The target is the bacterial HigA family addiction module antidote protein: MDDPITPGEVLLEEYLKPMGVSQNAMARAIGVAPGVINEIVCDRRSITLVLSIRFGAFFGQSDDFWHGLQVECDFRKLAREKKRLTDSIRPASTLGRIKDTS

The starting binder is a 66-residue minibinder: DEEAEAQYFLTRLYFRLRNGFGDIAPEELQEGLEIAEKFLERGDFHFKKQARKIKRKIEKRLKELA

The predicted pose of the binder on its target:
């Protein structure tokens, strides 16, 4: 398995750096605090739908591109938690087999 | 535009390759390879360094699937 990459790394390495755009310049352009972009780059803040729309407008992309990357990343991060969350949940298809016949 | 769409396609494919998300069909890998090769020939594609990097990753995965 290759090294994982976060949406923040994609933002920095594949967009901002090649374009010569600083994190601060982007934050000003899209109307967010400078700390917001840095937190995303460092994988400390999720890209929300609102941020994704702002990113899309800034880069000339669809509204949902960045949120889509974040959702995929979030599923990976929750893989272990997913097992814990779902261990006791039965598929709906089994409900007809559970009955009280006493 | 055409270059923005190429960057979009290649970047998403790269993200999935790096993170191991789901199976990537050989046909999708081949499409990415063709896009990368097409735009690398243009000389004015401003994401050439990234496209070469992504192309190499695609080629490695295609070889592994062969």
């Amino acid at each position: 398995m290759d090294d994982p990459i976060t949406p923040g790394e994609v933002l920095l390495e594949e967009y901002l750096k090649p374009m010569g755009v600083s994190q601060n310049a982007m934050a000003r352009a899209i109307g967010v605090a400078p700390g917001v972009i840095n937190e995303i780059v460092c994988d400390r803040r999720s890209i929300t739908l609102v941020l994704s729309i702002r990113f899309g407008a800034f880069f000339g992309q669809s509204d949902d591109f960045w949120h889509g990357l974040q959702v995929e990343c979030d599923f990976r991060k929750l893989a272990r938690e997913k097992k814990r969350l779902t261990d006791s949940i039965r598929p709906a298809s089994t409900l007809g087999r559970i009955k009280d016949t006493s | 535009d055409e270059e923005a769409e190429a960057q979009y396609f290649l970047t998403r494919l790269y993200f999935r390759l790096r993170n191991g998300f789901g199976d990537i069909a050989p046909e999708e890998l081949q499409e990415g390879l063709e896009i990368a090769e097409k735009f690398l020939e243009r000389g004015d594609f401003h994401f050439k360094k990234q496209a070469r990097k992504i192309k190499r990753k695609i080629e490695k995965r295609l070889k592994e699937l062969a």

The site of interest takes in the target's N-terminal loop, from Asp2 to Thr6, a helical stretch from Pro7 to Pro18, the loop from Gly60 to Ser62, and further helical residues including Phe65, Leu69, Glu72, Cys73 and Arg76. All structures and binding outcomes here are predictions, with no experimental measurement behind them. Each design is made from, and compared with, the best so far, called the parent. The starting binder has no reliably placed pose on the target.

We begin with Q50L, which replaces a polar glutamine in the binder's third helix with leucine. With the parent's pose unsettled, Gln50 has no known partner. Swapped into the parent, Q50L leaves predicted binding about the same. The pose stays uncertain, and the substitution is not kept.

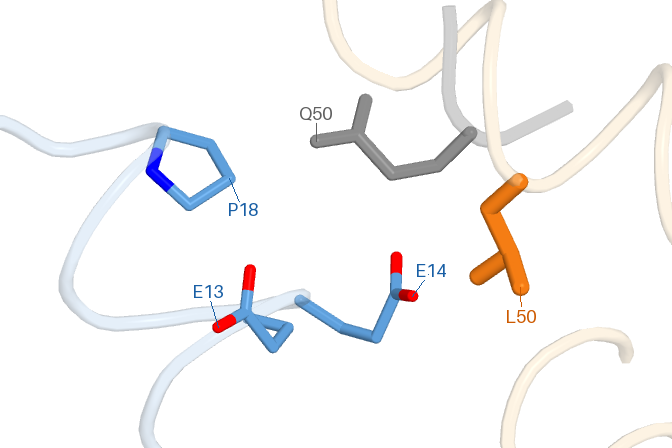
Q50L near target Glu13, Glu14 and Pro18, with the old side chain in gray, the new one in orange and target residues in blue. Each close-up shows one of several predicted models, with close polar atoms joined by dashes; a bond that most other predictions lack is treated as absent in the text.

R18L exchanges an arginine in the binder's first helix, again without assignable contacts, for a shorter, uncharged side chain. With this substitution, the binder is expected to bind less strongly. Neither pose is trustworthy enough to show why, and Arg18 stays.

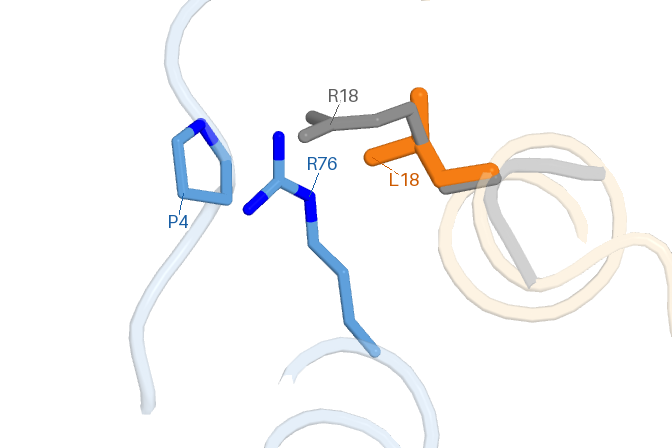
R18L with target Pro4 and Arg76, the old binder laid onto the new pose.

Q50R returns to Gln50, this time adding length and a positive charge. Judged against the parent, its modelled hold is neither firmer nor looser. Like leucine, arginine fails to settle the pose, so glutamine remains.

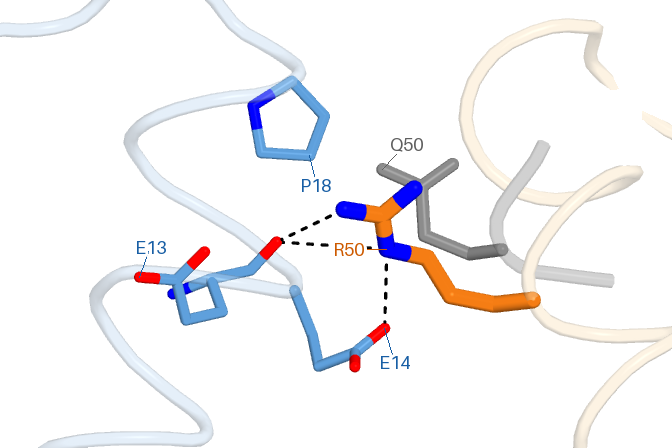
Q50R beside target Glu13, Glu14 and Pro18.

L17P puts proline into the first helix in place of a leucine with no established target contact. The prediction suggests poorer binding, and the design is dropped. There is no dependable pose to inspect, but proline lacks the amide hydrogen a helix needs, so it probably disturbs the binder's own structure.

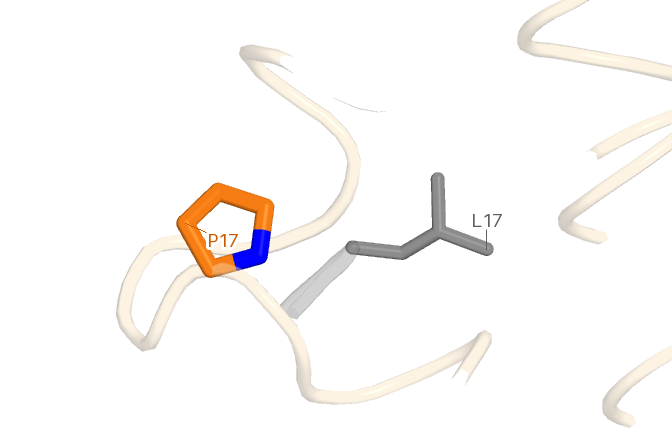
L17P, with the old binder laid onto the new pose and no target residue close enough to draw.

R18A trims Arg18, whose partners are still undefined, to a methyl group. The change impairs predicted binding and is discarded. The pose is again unresolved, though the losses with both leucine and alanine suggest that arginine supplies something small or hydrophobic replacements cannot.

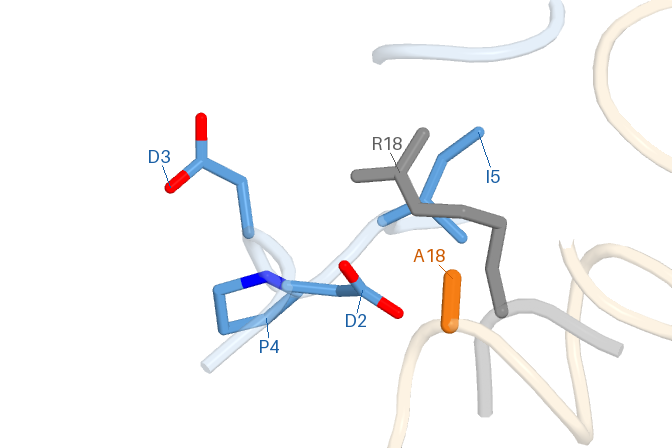
R18A alongside target Asp2, Asp3, Pro4 and Ile5.

F21L replaces an aromatic ring in the loop after the first helix with a smaller aliphatic group; the ring's contacts cannot be assigned. So edited, the binder should bind about as strongly, according to the prediction. No clear pose emerges, and Phe21 is retained.

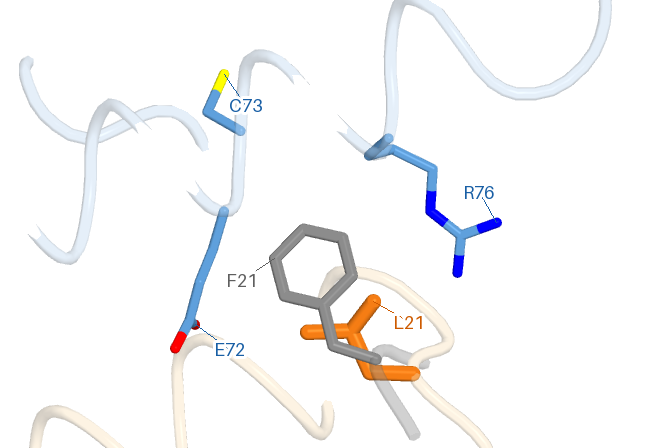
F21L with target Glu72, Cys73 and Arg76.

K57Q removes the charge from a third-helix lysine that has no defined partner in the parent. The variant's computed hold is much the same. Its placement remains uncertain, leaving little to say about the charge, and the parent stands.

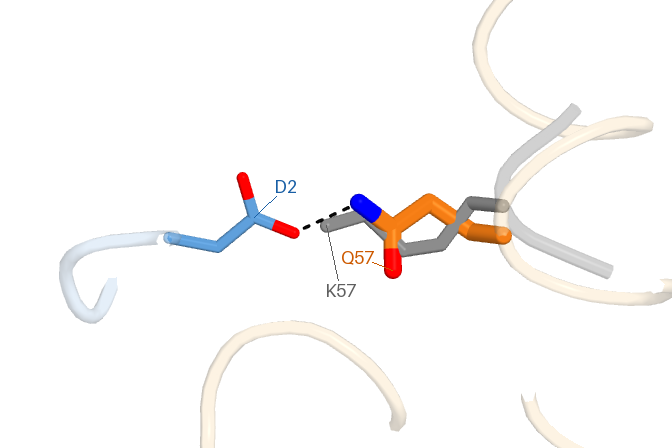
K57Q near target Asp2.

K53R, a turn earlier in that helix, keeps the positive charge but spreads it over a guanidinium group. What Lys53 touches is unknown at this point. The calculation suggests essentially unchanged binding. This conservative substitution yields no firm pose and is not carried forward.

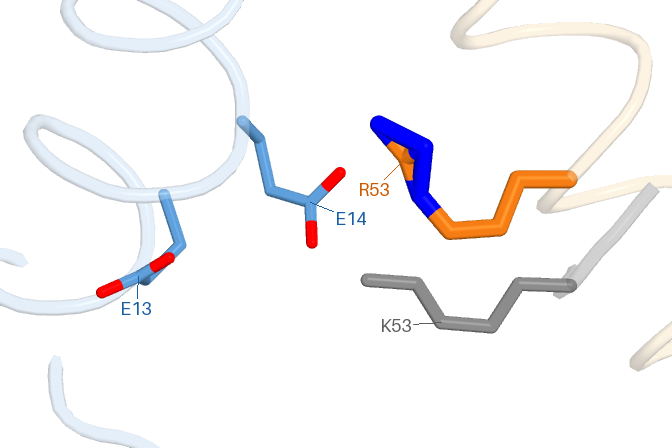
K53R beside target Glu13 and Glu14.

F47L shrinks a third-helix phenylalanine, also without identifiable contacts, while keeping it hydrophobic. Placed in the parent, it makes no real difference to predicted binding. The binder still lacks a definite placement, and the parent is unchanged.

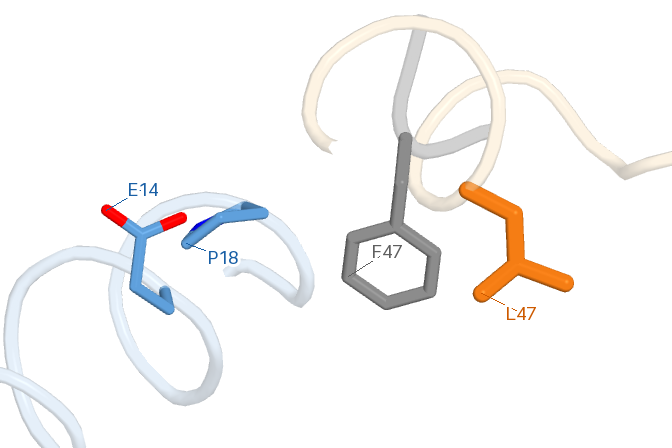
F47L with target Glu14 and Pro18.

K57N revisits Lys57, its contacts still unassigned, with a shorter neutral amide. This binder is expected to bind about as strongly as the parent. As with glutamine, the pose remains unresolved, and the lysine stays.

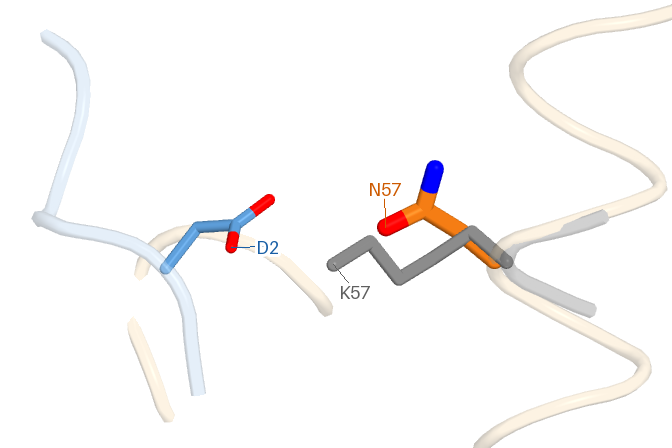
K57N near target Asp2.

T11V swaps the hydroxyl of a first-helix threonine for a methyl group, preserving its branched shape. Thr11 has no contacts we can trust. Against the parent, the modelled hold is firmer. The binder now takes a credible pose, with Val11 resting against target Tyr15. The likely reason is that this aromatic surface suits a wholly nonpolar neighbour, whereas a hydroxyl would have to shed water to sit there. T11V becomes the parent.

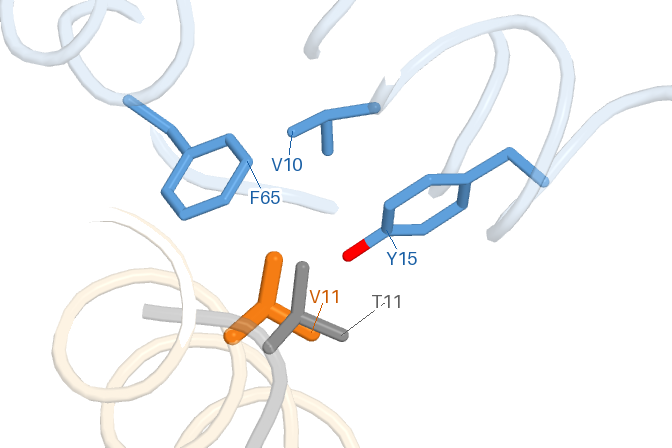
T11V among target Val10, Tyr15 and Phe65.

R18Y places an aromatic ring at position 18. In the new parent, Arg18 hydrogen-bonds to the backbone of target Asp3 and lies against Ile5. The prediction points to poorer binding, and the well-defined pose is lost. Tyrosine, stiffer and broader, probably cannot reproduce arginine's reach to that backbone. The design is set aside.

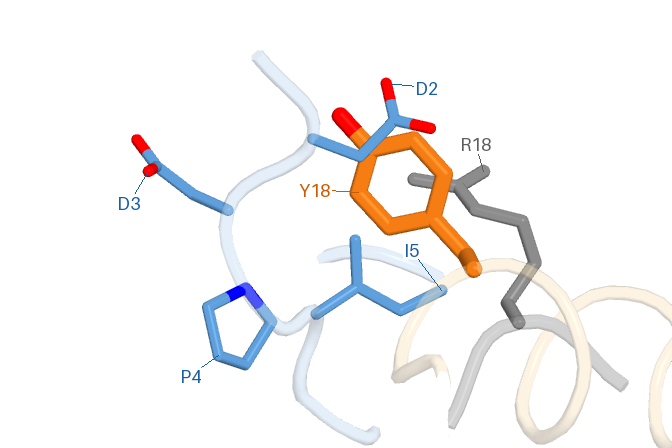
R18Y with target Asp2, Asp3, Pro4 and Ile5.

F47Q makes position 47 polar, replacing a phenylalanine that has no persistent contact with the target. Introduced into the parent, it boosts predicted binding. Gln47 makes no lasting contact either, so the contacts do not explain the gain. Removing an exposed hydrophobic ring may help indirectly, which would fit the neutral result for leucine, although that came in an earlier parent. F47Q is carried forward alongside T11V.

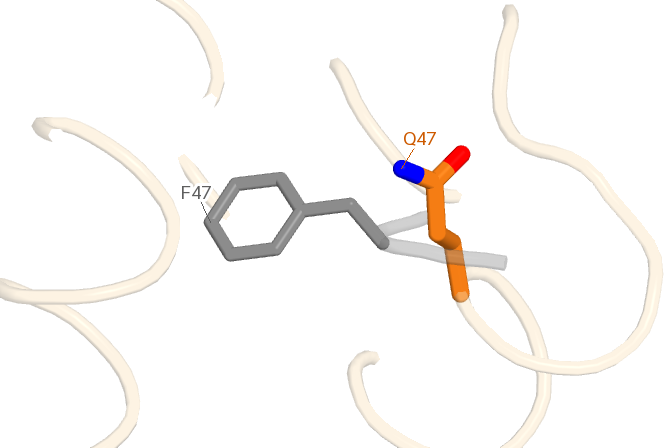
F47Q, with no target residue near enough to be drawn.

R18V substitutes a short, branched side chain for the arginine that meets the target's Asp3 backbone and Ile5. The resulting binder is expected to bind less strongly. Val18 still touches Ile5, but the hydrogen bond is gone. Elsewhere, binder Tyr14 gains contact with target Ile5 and binder Phe15 with target Val10, while binder Asn19 loses its packing against target Arg76. The added packing apparently does not compensate. Leucine, alanine, tyrosine and valine all lack arginine's long, flexible hydrogen-bond donor, a plausible common cause of their losses. Arg18 is kept.

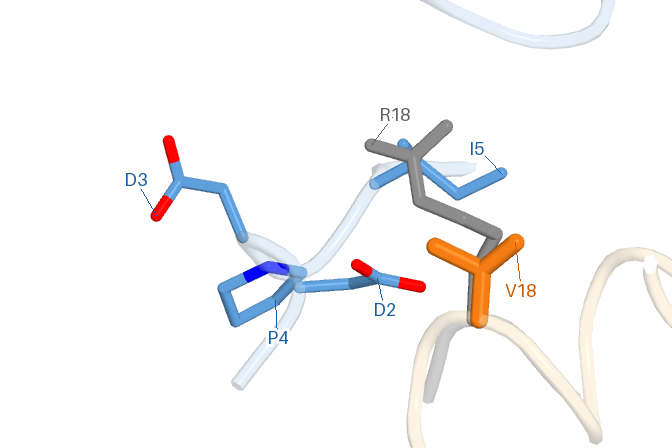
R18V next to target Asp2, Asp3, Pro4 and Ile5.

Y8Q replaces a first-helix tyrosine, which leans on target Phe65, with a slimmer amide. Compared with the parent, its predicted hold is far firmer. Gln8 preserves the Phe65 contact and adds hydrogen bonds to both the backbone and side chain of target Ser62. Farther along the helix, binder Arg16 now lies against target Glu72 and forms a salt bridge with it. Glutamine seems well suited to this boundary between an aromatic ring and a polar loop, and may let the whole helix seat better. Y8Q joins the parent.

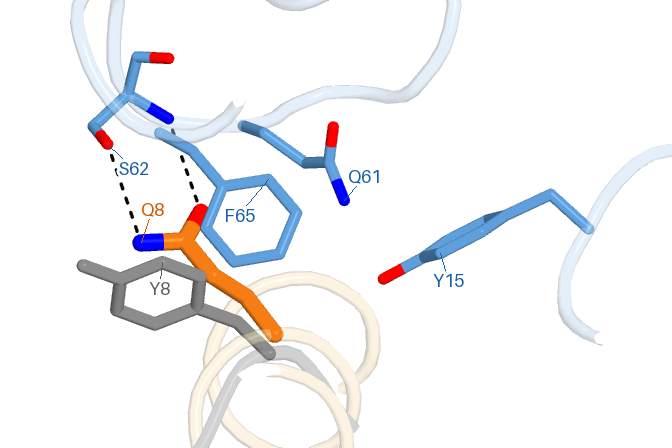
Y8Q with target Tyr15, Gln61, Ser62 and Phe65.

D1S removes the acidic side chain at the binder's N-terminus, where Asp1 only grazes target Gly60. The calculation suggests about the same binding. Ser1 brushes Gly60 just as lightly, so this position probably contributes little, and the substitution is not adopted.

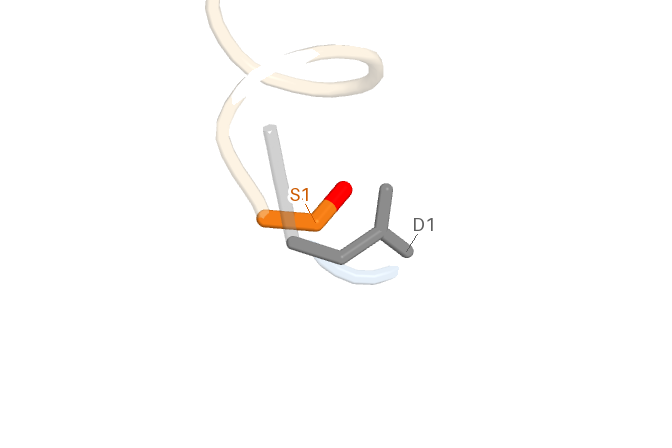
D1S, with no target residue within drawing distance.

The best design therefore carries Y8Q, T11V and F47Q, and is predicted to bind far better than the starting binder, with a confidently modelled interface: DEEAEAQQFLVRLYFRLRNGFGDIAPEELQEGLEIAEKFLERGDFHQKKQARKIKRKIEKRLKELA

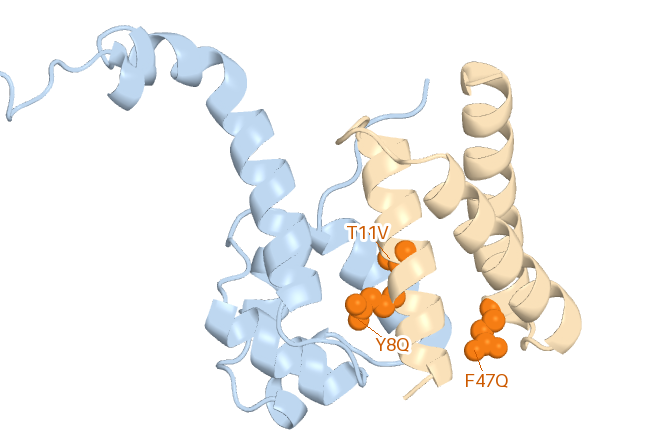
The whole final complex, with the target in pale blue, the binder in pale orange and the side chains that differ from the start as orange spheres.

The predictions favor a binder whose first helix carries most of the interface, pairing a hydrophobic centre with polar anchors on either side. Position 11 does best with a small nonpolar side chain against target Tyr15 and Phe65. Position 8 favors an amide that can touch Phe65 while bonding to Ser62, and position 18 favors arginine, reaching the Asp3 backbone past Ile5. The final model also places binder Phe15 against target Ile5, Pro7, Leu69 and Cys73, pairs binder Arg16 with target Glu72, and has binder Asn19 hydrogen-bonding to target Arg76 and the Ile5 backbone, though none of these binder positions was varied.

Around that core, binder Phe21 covers target Glu72, Cys73 and Arg76. From the third helix, Gln50 and Lys53 engage target Glu14 by hydrogen bonding and a salt bridge, and Lys57 pairs with target Asp2. Substitutions at these positions were neutral, but all came before the pose had settled, so their importance remains open. The predictions argue against proline at position 17, against small, aliphatic or aromatic replacements for Arg18, and for a polar side chain over phenylalanine at position 47, which makes no steady contact with the target.